Side-chain replacements in an antibody Fv against a DUF465 protein

The target is a DUF465 domain-containing protein from an Acidobacteriota bacterium, possibly a single domain of it: MAMSVLIGETEAREQLMASNEEFRRLAAEHQVYAEQLEKLTHRSHLSEEEKLQEITLKKKKLMLKDQMYSIVQRHRRQAEVQSR

The starting Fv, with VH and VL each numbered sequentially: VH: QVQLVQSGAEVKKPGASVKVSCKASGYTFTSSPISWVRQAPGQGIEWMGWIFLKTGITNYAQKVQGRVTMTTDRSTSTAYMDLRSLRSDDTAVYYCARIPPPGFTTTSKPYDKDVWGQGTTVTVSS VL: DVVMTQSPLSLPVTLGQPASISCRSSQSLLLVGVLYGINWFQQRPGQSPRRLIYKGSNRDSGVPDRFSGSGSGTDFTLKISRVEAEDVGFYYCMQNNYVPLTFGGGTKVEIK

Predicted starting complex, target first:
């Protein structure tokens, strides 16, 4: 019985960044939201509007992360099947 | 200290092929792709495609699709670019470069700086 | 493909004077309201290109602060506040929001 080895998540992500337009767009949007959120979380005081913005950014970032994760795992399974 | 070292200059006739090598050296061989670009004399820069060193997965620019093949040799950490059916307008300096792809997150090990080979002059003349 | 149009093609400048290079993209390089994949490269005579600016306005390490980048969604500017002799060479804008990666036609900076 041959052992099946999944490619790493980092390698799969980089392959998708090179070959998949949709994945690249999702990753770029995620990075923008992550940078905006980082600016808010480093401040000591947030207005009520800024607190709502922080919540919104966290939700948008999480949604993109979940979409990208699903694509990555599908890609990893496809690479495993092809390597058999 | 990543370096990209390319093979030497080539002179070719129309209809021939050229294969340029790009050896990566340094502390780590990453999953980041190597791009190939070219620059005709006195002209701008044209992107030709990407290749991952580990997997050999490619993405070619449409203008060179069908004439270019990019390959890797993992044992020597070397990328190759093979351009076939050469024309006089393929005369250029060819560069390999590691340019971070767009959309890398902070959770991966993105490169802070671009890295370029020294260039390989290919002259196509009859 | 995203077309990157640079101007001027040639930019003769006096040492110590400012220089300004324009680049226009055929598609917006905003990503959710921010500039993302707009880069500037310098190519000194006889050398390989080197990145100066990424994400519109961020200087790479070791790039002097006399270089600055700015822009809107489709119009971008590289400024050199006081040109030095070492700044002679070609400058290219490049977008990496979309595949294929595309470069502007280049601007030659030279001392007059």
């Amino acid at each position: 019985m041959a052992m099946s080895v999944l490619i790493g998540e980092t390698e799969a992500r980089e392959q998708l960044m090179a070959s998949n337009e949709e994945f690249r767009r999702l990753a770029a949007e995620h990075q923008v939201y992550a940078e905006q959120l980082e600016k808010l979380t480093h401040r000591s005081h947030l207005s009520e509007e800024e607190k709502l913005q922080e919540i919104t950014l966290k939700k948008k970032k999480l949604m993109l992360k979940d979409q990208m994760y699903s694509i990555v795992q599908r890609h990893r399974r496809q690479a495993e099947v092809q390597s058999r | 200290q990543v370096q990209l070292v390319q093979s030497g200059a080539e002179v070719k006739k129309p209809g021939a092929s050229v294969k340029v090598s790009c050896k990566a050296s340094g502390y780590t061989f990453t999953s980041s792709p190597i791009s190939w670009v070219r620059q005709a004399p006195g002209q701008g820069i044209e992107w030709m495609g990407w290749i991952f060193l580990k997997t050999g997965i490619t993405n070619y620019a449409q203008k060179v699709q069908g004439r270019v093949t990019m390959t890797t040799d993992r044992s020597t950490s070397t990328a190759y670019m093979d351009l076939r059916s050469l024309r006089s307008d393929d005369t250029a300096v060819y560069y390999c470069a590691r340019i971070p792809p767009p959309g890398f997150t902070t959770t991966s090990k993105p490169y802070d700086k671009d890295v370029w080979g020294q260039g390989t002059t290919v002259t196509v003349s009859s | 493909d995203v077309v990157m149009t640079q101007s001027p093609l040639s930019l003769p400048v006096t040492l110590g004077q400012p220089a300004s290079i324009s680049c226009r993209s055929s598609q917006s390089l905003l990503l959710v309201g921010v500039l993302y994949g707009i880069n500037w490269f310098q190519q000194r005579p006889g050398q390989s290109p080197r990145r100066l600016i990424y994400k519109g306005s961020n200087r790479d390490s070791g790039v002097p602060d006399r270089f600055s980048g700015s822009g809107s969604g489709t119009d971008f500017t590289l400024k050199i506040s006081r040109v030095e002799a070492e700044d002679v060479g070609f400058y290219y804008c490049m977008q990496n929001n979309y595949v294929p990666l595309t470069f502007g036609g280049g601007t030659k900076v030279e001392i007059k």

Nothing here is measured in a lab: every structure and every effect on binding is a computed prediction.

Q: The starting design is the first parent. What does VH F52->K, in CDR-H2, do?

A: Predicted binding is weaker. The parent's phenylalanine rests against target E14, whereas the lysine variant cannot be placed reliably on the target. A positive charge beside a glutamate looks attractive, but a flexible lysine probably cannot replace the ring's broad nonpolar face. The parent stays.

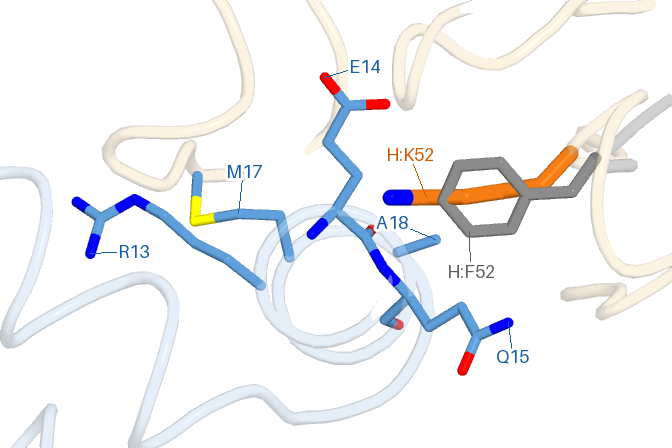
VH F52->K, laid onto the parent's pose near target E14, M17 and A18, with the old side chain gray, the new one orange and target residues blue. The close-ups each come from a single predicted structure, whose polar contacts are dashed; the text goes by what most predictions agree on, which may be fewer bonds.

Q: What follows from VH G103->V in CDR-H3?

A: Predicted binding is about the same. Glycine only skims target R13, M17, A27, A28 and Q31. Valine settles against target A28, and VH F52 picks up target M17. There seems to be room for a small branched side chain, but filling it brings no clear benefit, and glycine is kept.

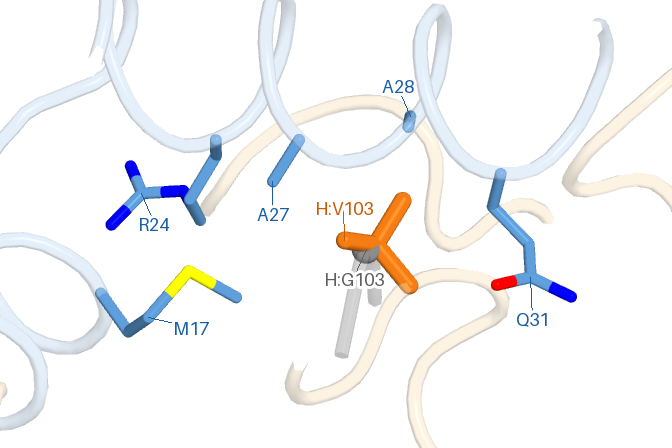
VH G103->V with target M17, R24, A27, A28 and Q31.

Q: How does VL L31->V, in CDR-L1, compare with the parent?

A: It gives stronger predicted binding. Leucine lies against target A28 and V32; valine keeps both and adds target E29. The shorter side chain may sit more snugly on this stretch of helix while still suiting its nonpolar alanine and valine. This variant becomes the parent.

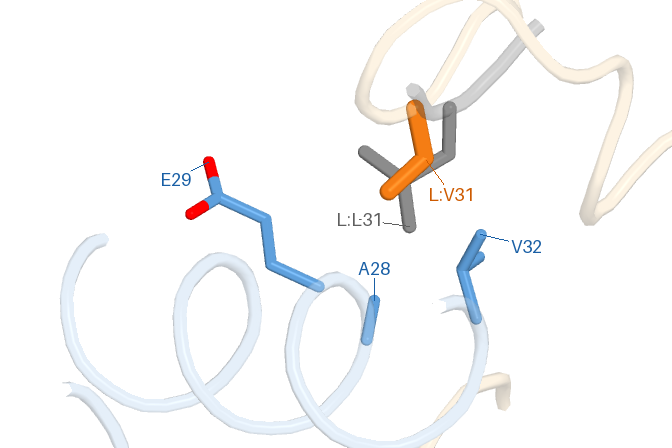
VL L31->V with target A28, E29 and V32.

Q: What happens when VH I57->F in CDR-H2, VH G103->R and T105->F in CDR-H3, and VL V32->Y in CDR-L1 are combined?

A: Predicted binding is far weaker. In the parent, VH I57 touches target E14 and Q15, the VH G103 backbone hydrogen-bonds to target Q31, and VH T105 grazes that same glutamine. VL V32 sits against target E29, V32 and Y33. The variant has no dependable bound arrangement. Every replacement adds bulk, so crowding is plausible, but none can be singled out. All are dropped.

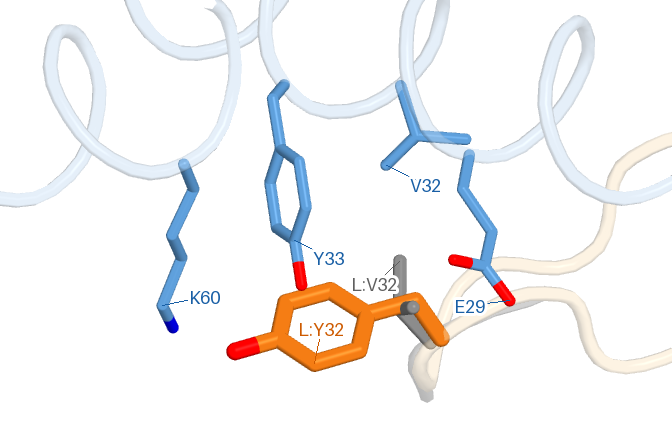
VL V32->Y, laid onto the parent's pose, with target E29, V32, Y33 and K60.

Q: What is the effect of VH T55->H in CDR-H2?

A: Little changes in predicted binding. Threonine touches target E11 and hydrogen-bonds to target E14, while histidine simply leans on E14. Nearby, VH K54 gains a salt bridge to E14, VH F52 loses that glutamate, VH W50 loses target A18, and VH I57 trades E14 for A18. The gains and losses may cancel. Threonine stays.

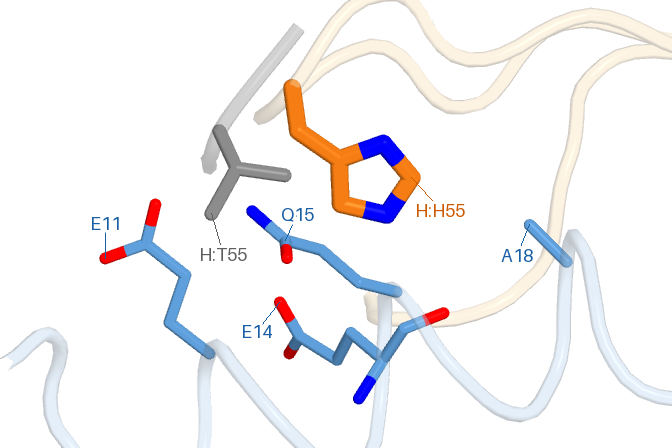
VH T55->H with target E11, E14, Q15 and A18.

Q: How does VL Y98->M, in CDR-L3, fare?

A: Predicted binding holds level. Tyrosine and methionine both just brush target E21, so the position appears too peripheral for the ring to matter. The parent is unchanged.

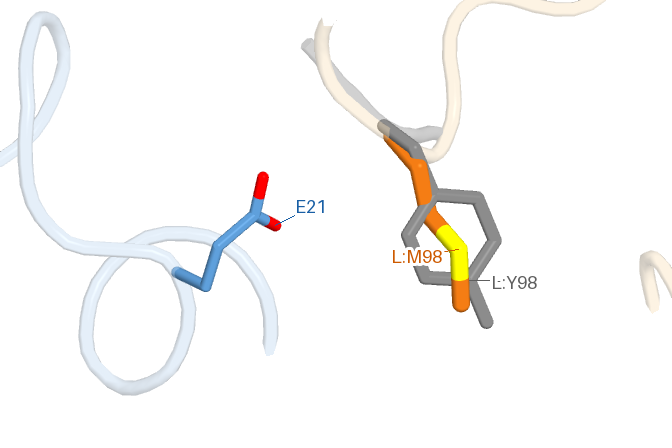
VL Y98->M beside target E21.

Q: What does VH T58->I do in CDR-H2?

A: It leaves predicted binding much as it was. Either residue makes only marginal contact with target A18, so the extra nonpolar surface probably has little to cover. A backbone hydrogen bond appears between VH G103 and target R13, without evident benefit. Threonine is retained.

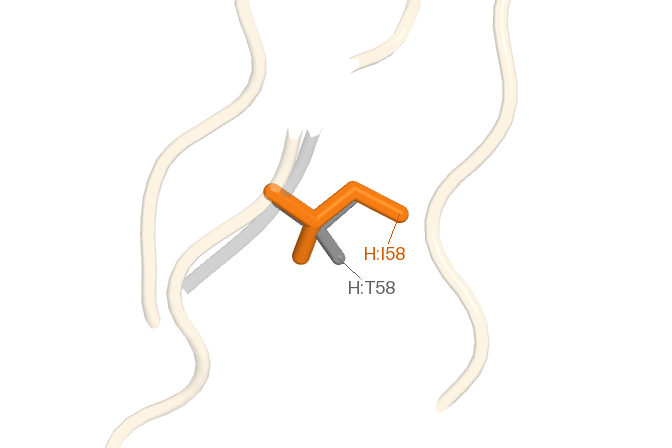
VH T58->I, with no target residue close enough to be drawn.

Q: What comes of VH I57->A, also in CDR-H2?

A: Predicted binding is stronger. Isoleucine touches target E14 and Q15, and alanine keeps only Q15. Around it, VH F52 gains target M17 and VH T55 gains close contact with E14, though VH N59 no longer rests on target A18. Trimming the side chain may let its neighbours settle against the helix. This is the new parent.

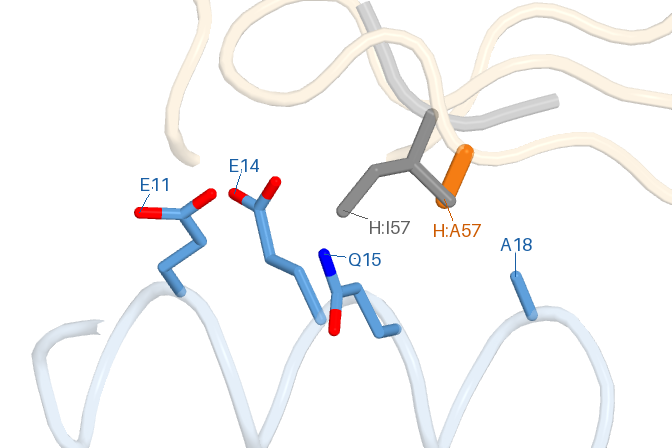
VH I57->A with target E11, E14, Q15 and A18.

Q: How does the design respond to VH K54->R in CDR-H2?

A: There is no clear change in predicted binding. Lysine lies against target E14. Arginine keeps that contact, adds a salt bridge to it and reaches target T10. Such an ion pair may be worth little because water competes for both charges. The parent keeps lysine.

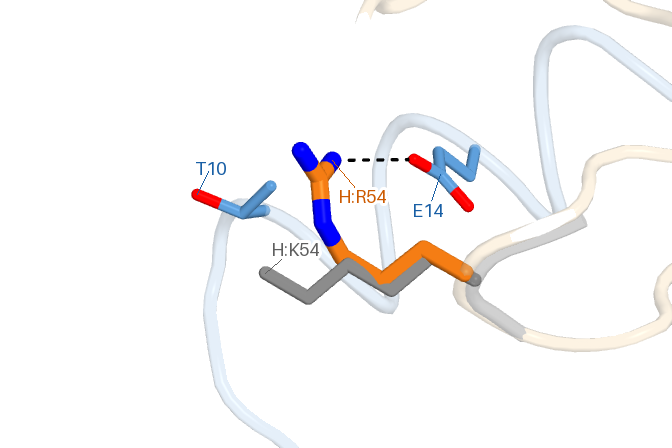
VH K54->R with target T10 and E14.

Q: What results from VL Y36->F in CDR-L1?

A: Predicted binding is essentially unchanged. Removing the hydroxyl removes a hydrogen bond to target Q31, but the ring still covers target A28, Q31 and V32. Elsewhere, VH S108 gains contact with target E38. The hydroxyl appears dispensable when the ring remains. The replacement is not carried forward.

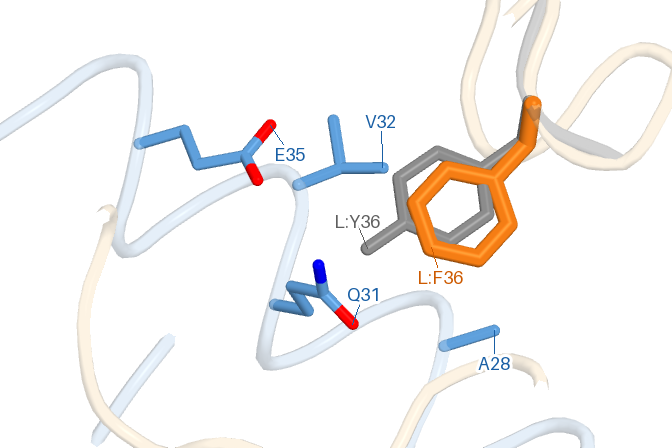
VL Y36->F with target A28, Q31, V32 and E35.

Q: What is the effect of VH T30->K in CDR-H1?

A: The variant matches the parent in predicted binding. Like threonine, lysine hardly reaches target E14, and no salt bridge forms, although VH N59 regains target A18. The charge is probably too far out to help. Threonine stays.

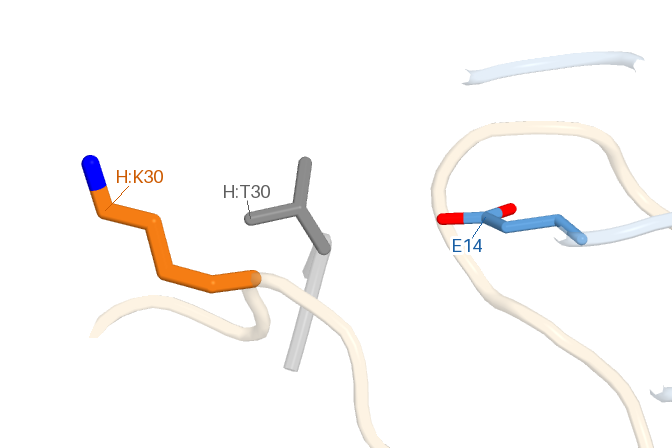
VH T30->K near target E14.

Q: What happens with VH F52->Y in CDR-H2 together with VH P102->I, F104->H and P110->F in CDR-H3?

A: Predicted binding becomes much weaker. Tyrosine at VH 52 keeps target E14 and A18 but loses M17, and histidine at VH 104 only grazes that methionine, which phenylalanine had covered. Isoleucine at VH 102 gains target R24, where proline had just brushed target Q31. Phenylalanine at VH 110 loses the proline's contact with Q31 and finds no steady partner. The hydrogen bond from VH T55 to E14 also goes.

More polar rings may suit M17 poorly, and removing two prolines may loosen the loop, but these effects cannot be separated. The parent stands.

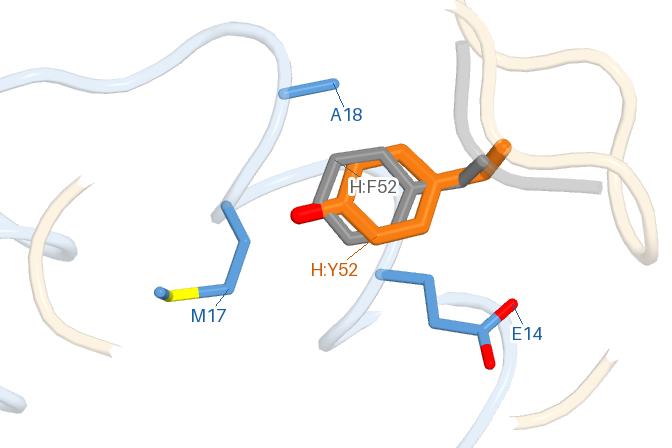
VH F52->Y with target E14, M17 and A18.

Q: What about VH K54->R and T55->S in CDR-H2, VH Y111->W in CDR-H3 and VL V99->L in CDR-L3, made together?

A: The combination has stronger predicted binding. Arginine at VH 54 touches target T10 in place of E14. Serine at VH 55 keeps the threonine's contacts with target E11 and E14, including the hydrogen bond, and adds a backbone hydrogen bond to E14. Tryptophan at VH 111 hydrogen-bonds to target E35, which tyrosine scarcely reached. Valine at VL 99 touched only target R24; leucine also spans target S19 and E21, with a backbone hydrogen bond to E21. VH T58, through its backbone, and VH N59 gain hydrogen bonds to S19.

Arginine alone made no clear difference, so the gain probably involves the other replacements, though none is isolated. All four enter the new parent.

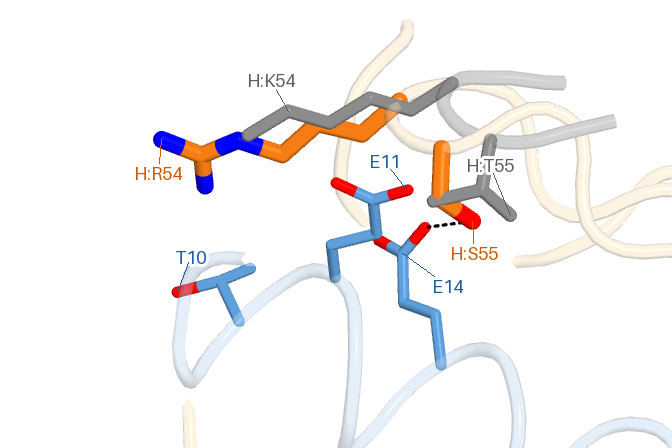
VH T55->S and K54->R with target T10, E11 and E14.

Q: How does VL Y98->H, in CDR-L3, compare?

A: Predicted binding stays about level. Both rings remain at the fringe of target E21 and R24. VH R54 gains a backbone hydrogen bond to target E14, while VH N59 loses its bond to target S19. As with methionine, the position seems tolerant, and tyrosine is kept.

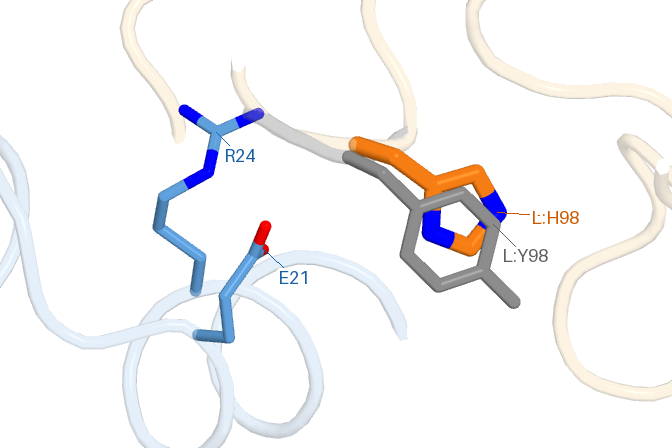
VL Y98->H with target E21 and R24.

Q: What does VL L99->Q do in CDR-L3?

A: It weakens predicted binding. Glutamine still touches target R24 and hydrogen-bonds to the backbone of target A18, but gives up leucine's contacts with target S19 and E21, including the backbone bond. VH T58 and N59 lose their hydrogen bonds to S19, though N59 still touches it, and VH W111 loses its bond to target E35. A nonpolar side chain here may help seat the wider interface. Leucine stays.

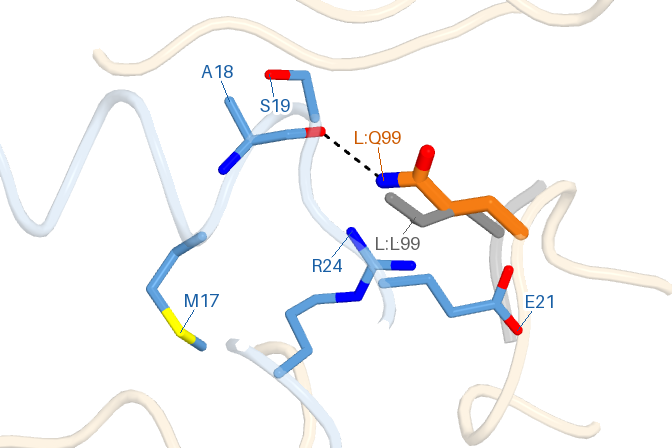
VL L99->Q with target M17, A18, S19, E21 and R24.

Q: What follows from VH F52->L in CDR-H2 and VH F104->L in CDR-H3, combined with VL Y98->F and L99->I in CDR-L3?

A: Weaker binding is predicted. Leucine at VH 52 keeps target E14 and A18 but loses M17, which leucine at VH 104 still touches. VH S55 loses its contact and hydrogen bonds with E14. In VL, phenylalanine at 98 remains peripheral, and isoleucine at 99 reproduces leucine's contacts with target S19, E21 and R24. The contacts point toward the loss of the ring at VH 52, but the combination cannot establish that. The parent is kept.

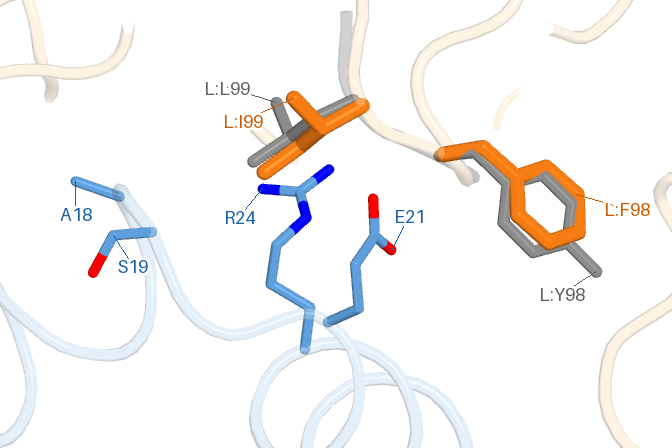
VL L99->I and Y98->F with target A18, S19, E21 and R24.

The best design carries VH K54->R, T55->S, I57->A and Y111->W, with VL L31->V and V99->L. Its predicted binding is far stronger than the starting design's, and its interface is modelled with confidence.

Its sequence is: VH: QVQLVQSGAEVKKPGASVKVSCKASGYTFTSSPISWVRQAPGQGIEWMGWIFLRSGATNYAQKVQGRVTMTTDRSTSTAYMDLRSLRSDDTAVYYCARIPPPGFTTTSKPWDKDVWGQGTTVTVSS VL: DVVMTQSPLSLPVTLGQPASISCRSSQSLLVVGVLYGINWFQQRPGQSPRRLIYKGSNRDSGVPDRFSGSGSGTDFTLKISRVEAEDVGFYYCMQNNYLPLTFGGGTKVEIK

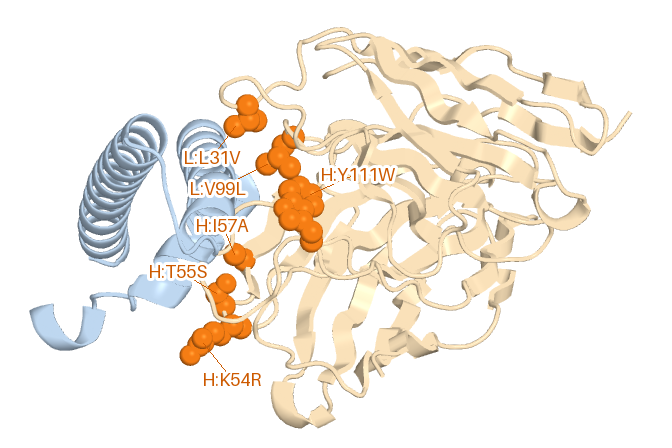
The whole final complex, with the target pale blue, the Fv pale orange and the side chains that differ from the start as orange spheres.

Around target E14, M17 and A18, the predictions favor nonpolar rings with small neighbours. VH W50 and F52 cover A18, and VH F52 and F104 meet M17. Every variant replacing F52 has weaker predicted binding, although only lysine is tried alone. Alanine is preferred at VH 57, and a small hydroxyl side chain at VH 55 can hydrogen-bond to E14.

Around target S19, E21 and R24, they favor leucine over glutamine at VL 99, accompanied by hydrogen bonds from VH T58 and N59 to S19 and from the backbones of VL N96 and N97 to R24. Along target A28 to Y33, compact valines at VL 31, 32 and 34 and a ring at VL 36 carry the contact, with VH P110 against target Q31. Target E35 takes a salt bridge from VL K55 and a hydrogen bond from VH W111.

The predictions argue against adding bulk at several close contacts at once, and against charged or polar side chains in place of VH F52 or VL L99. They show little gain from an extra salt bridge to target E14, or from the changes tried at the fringe positions VH 30, VH 58 and VL 98.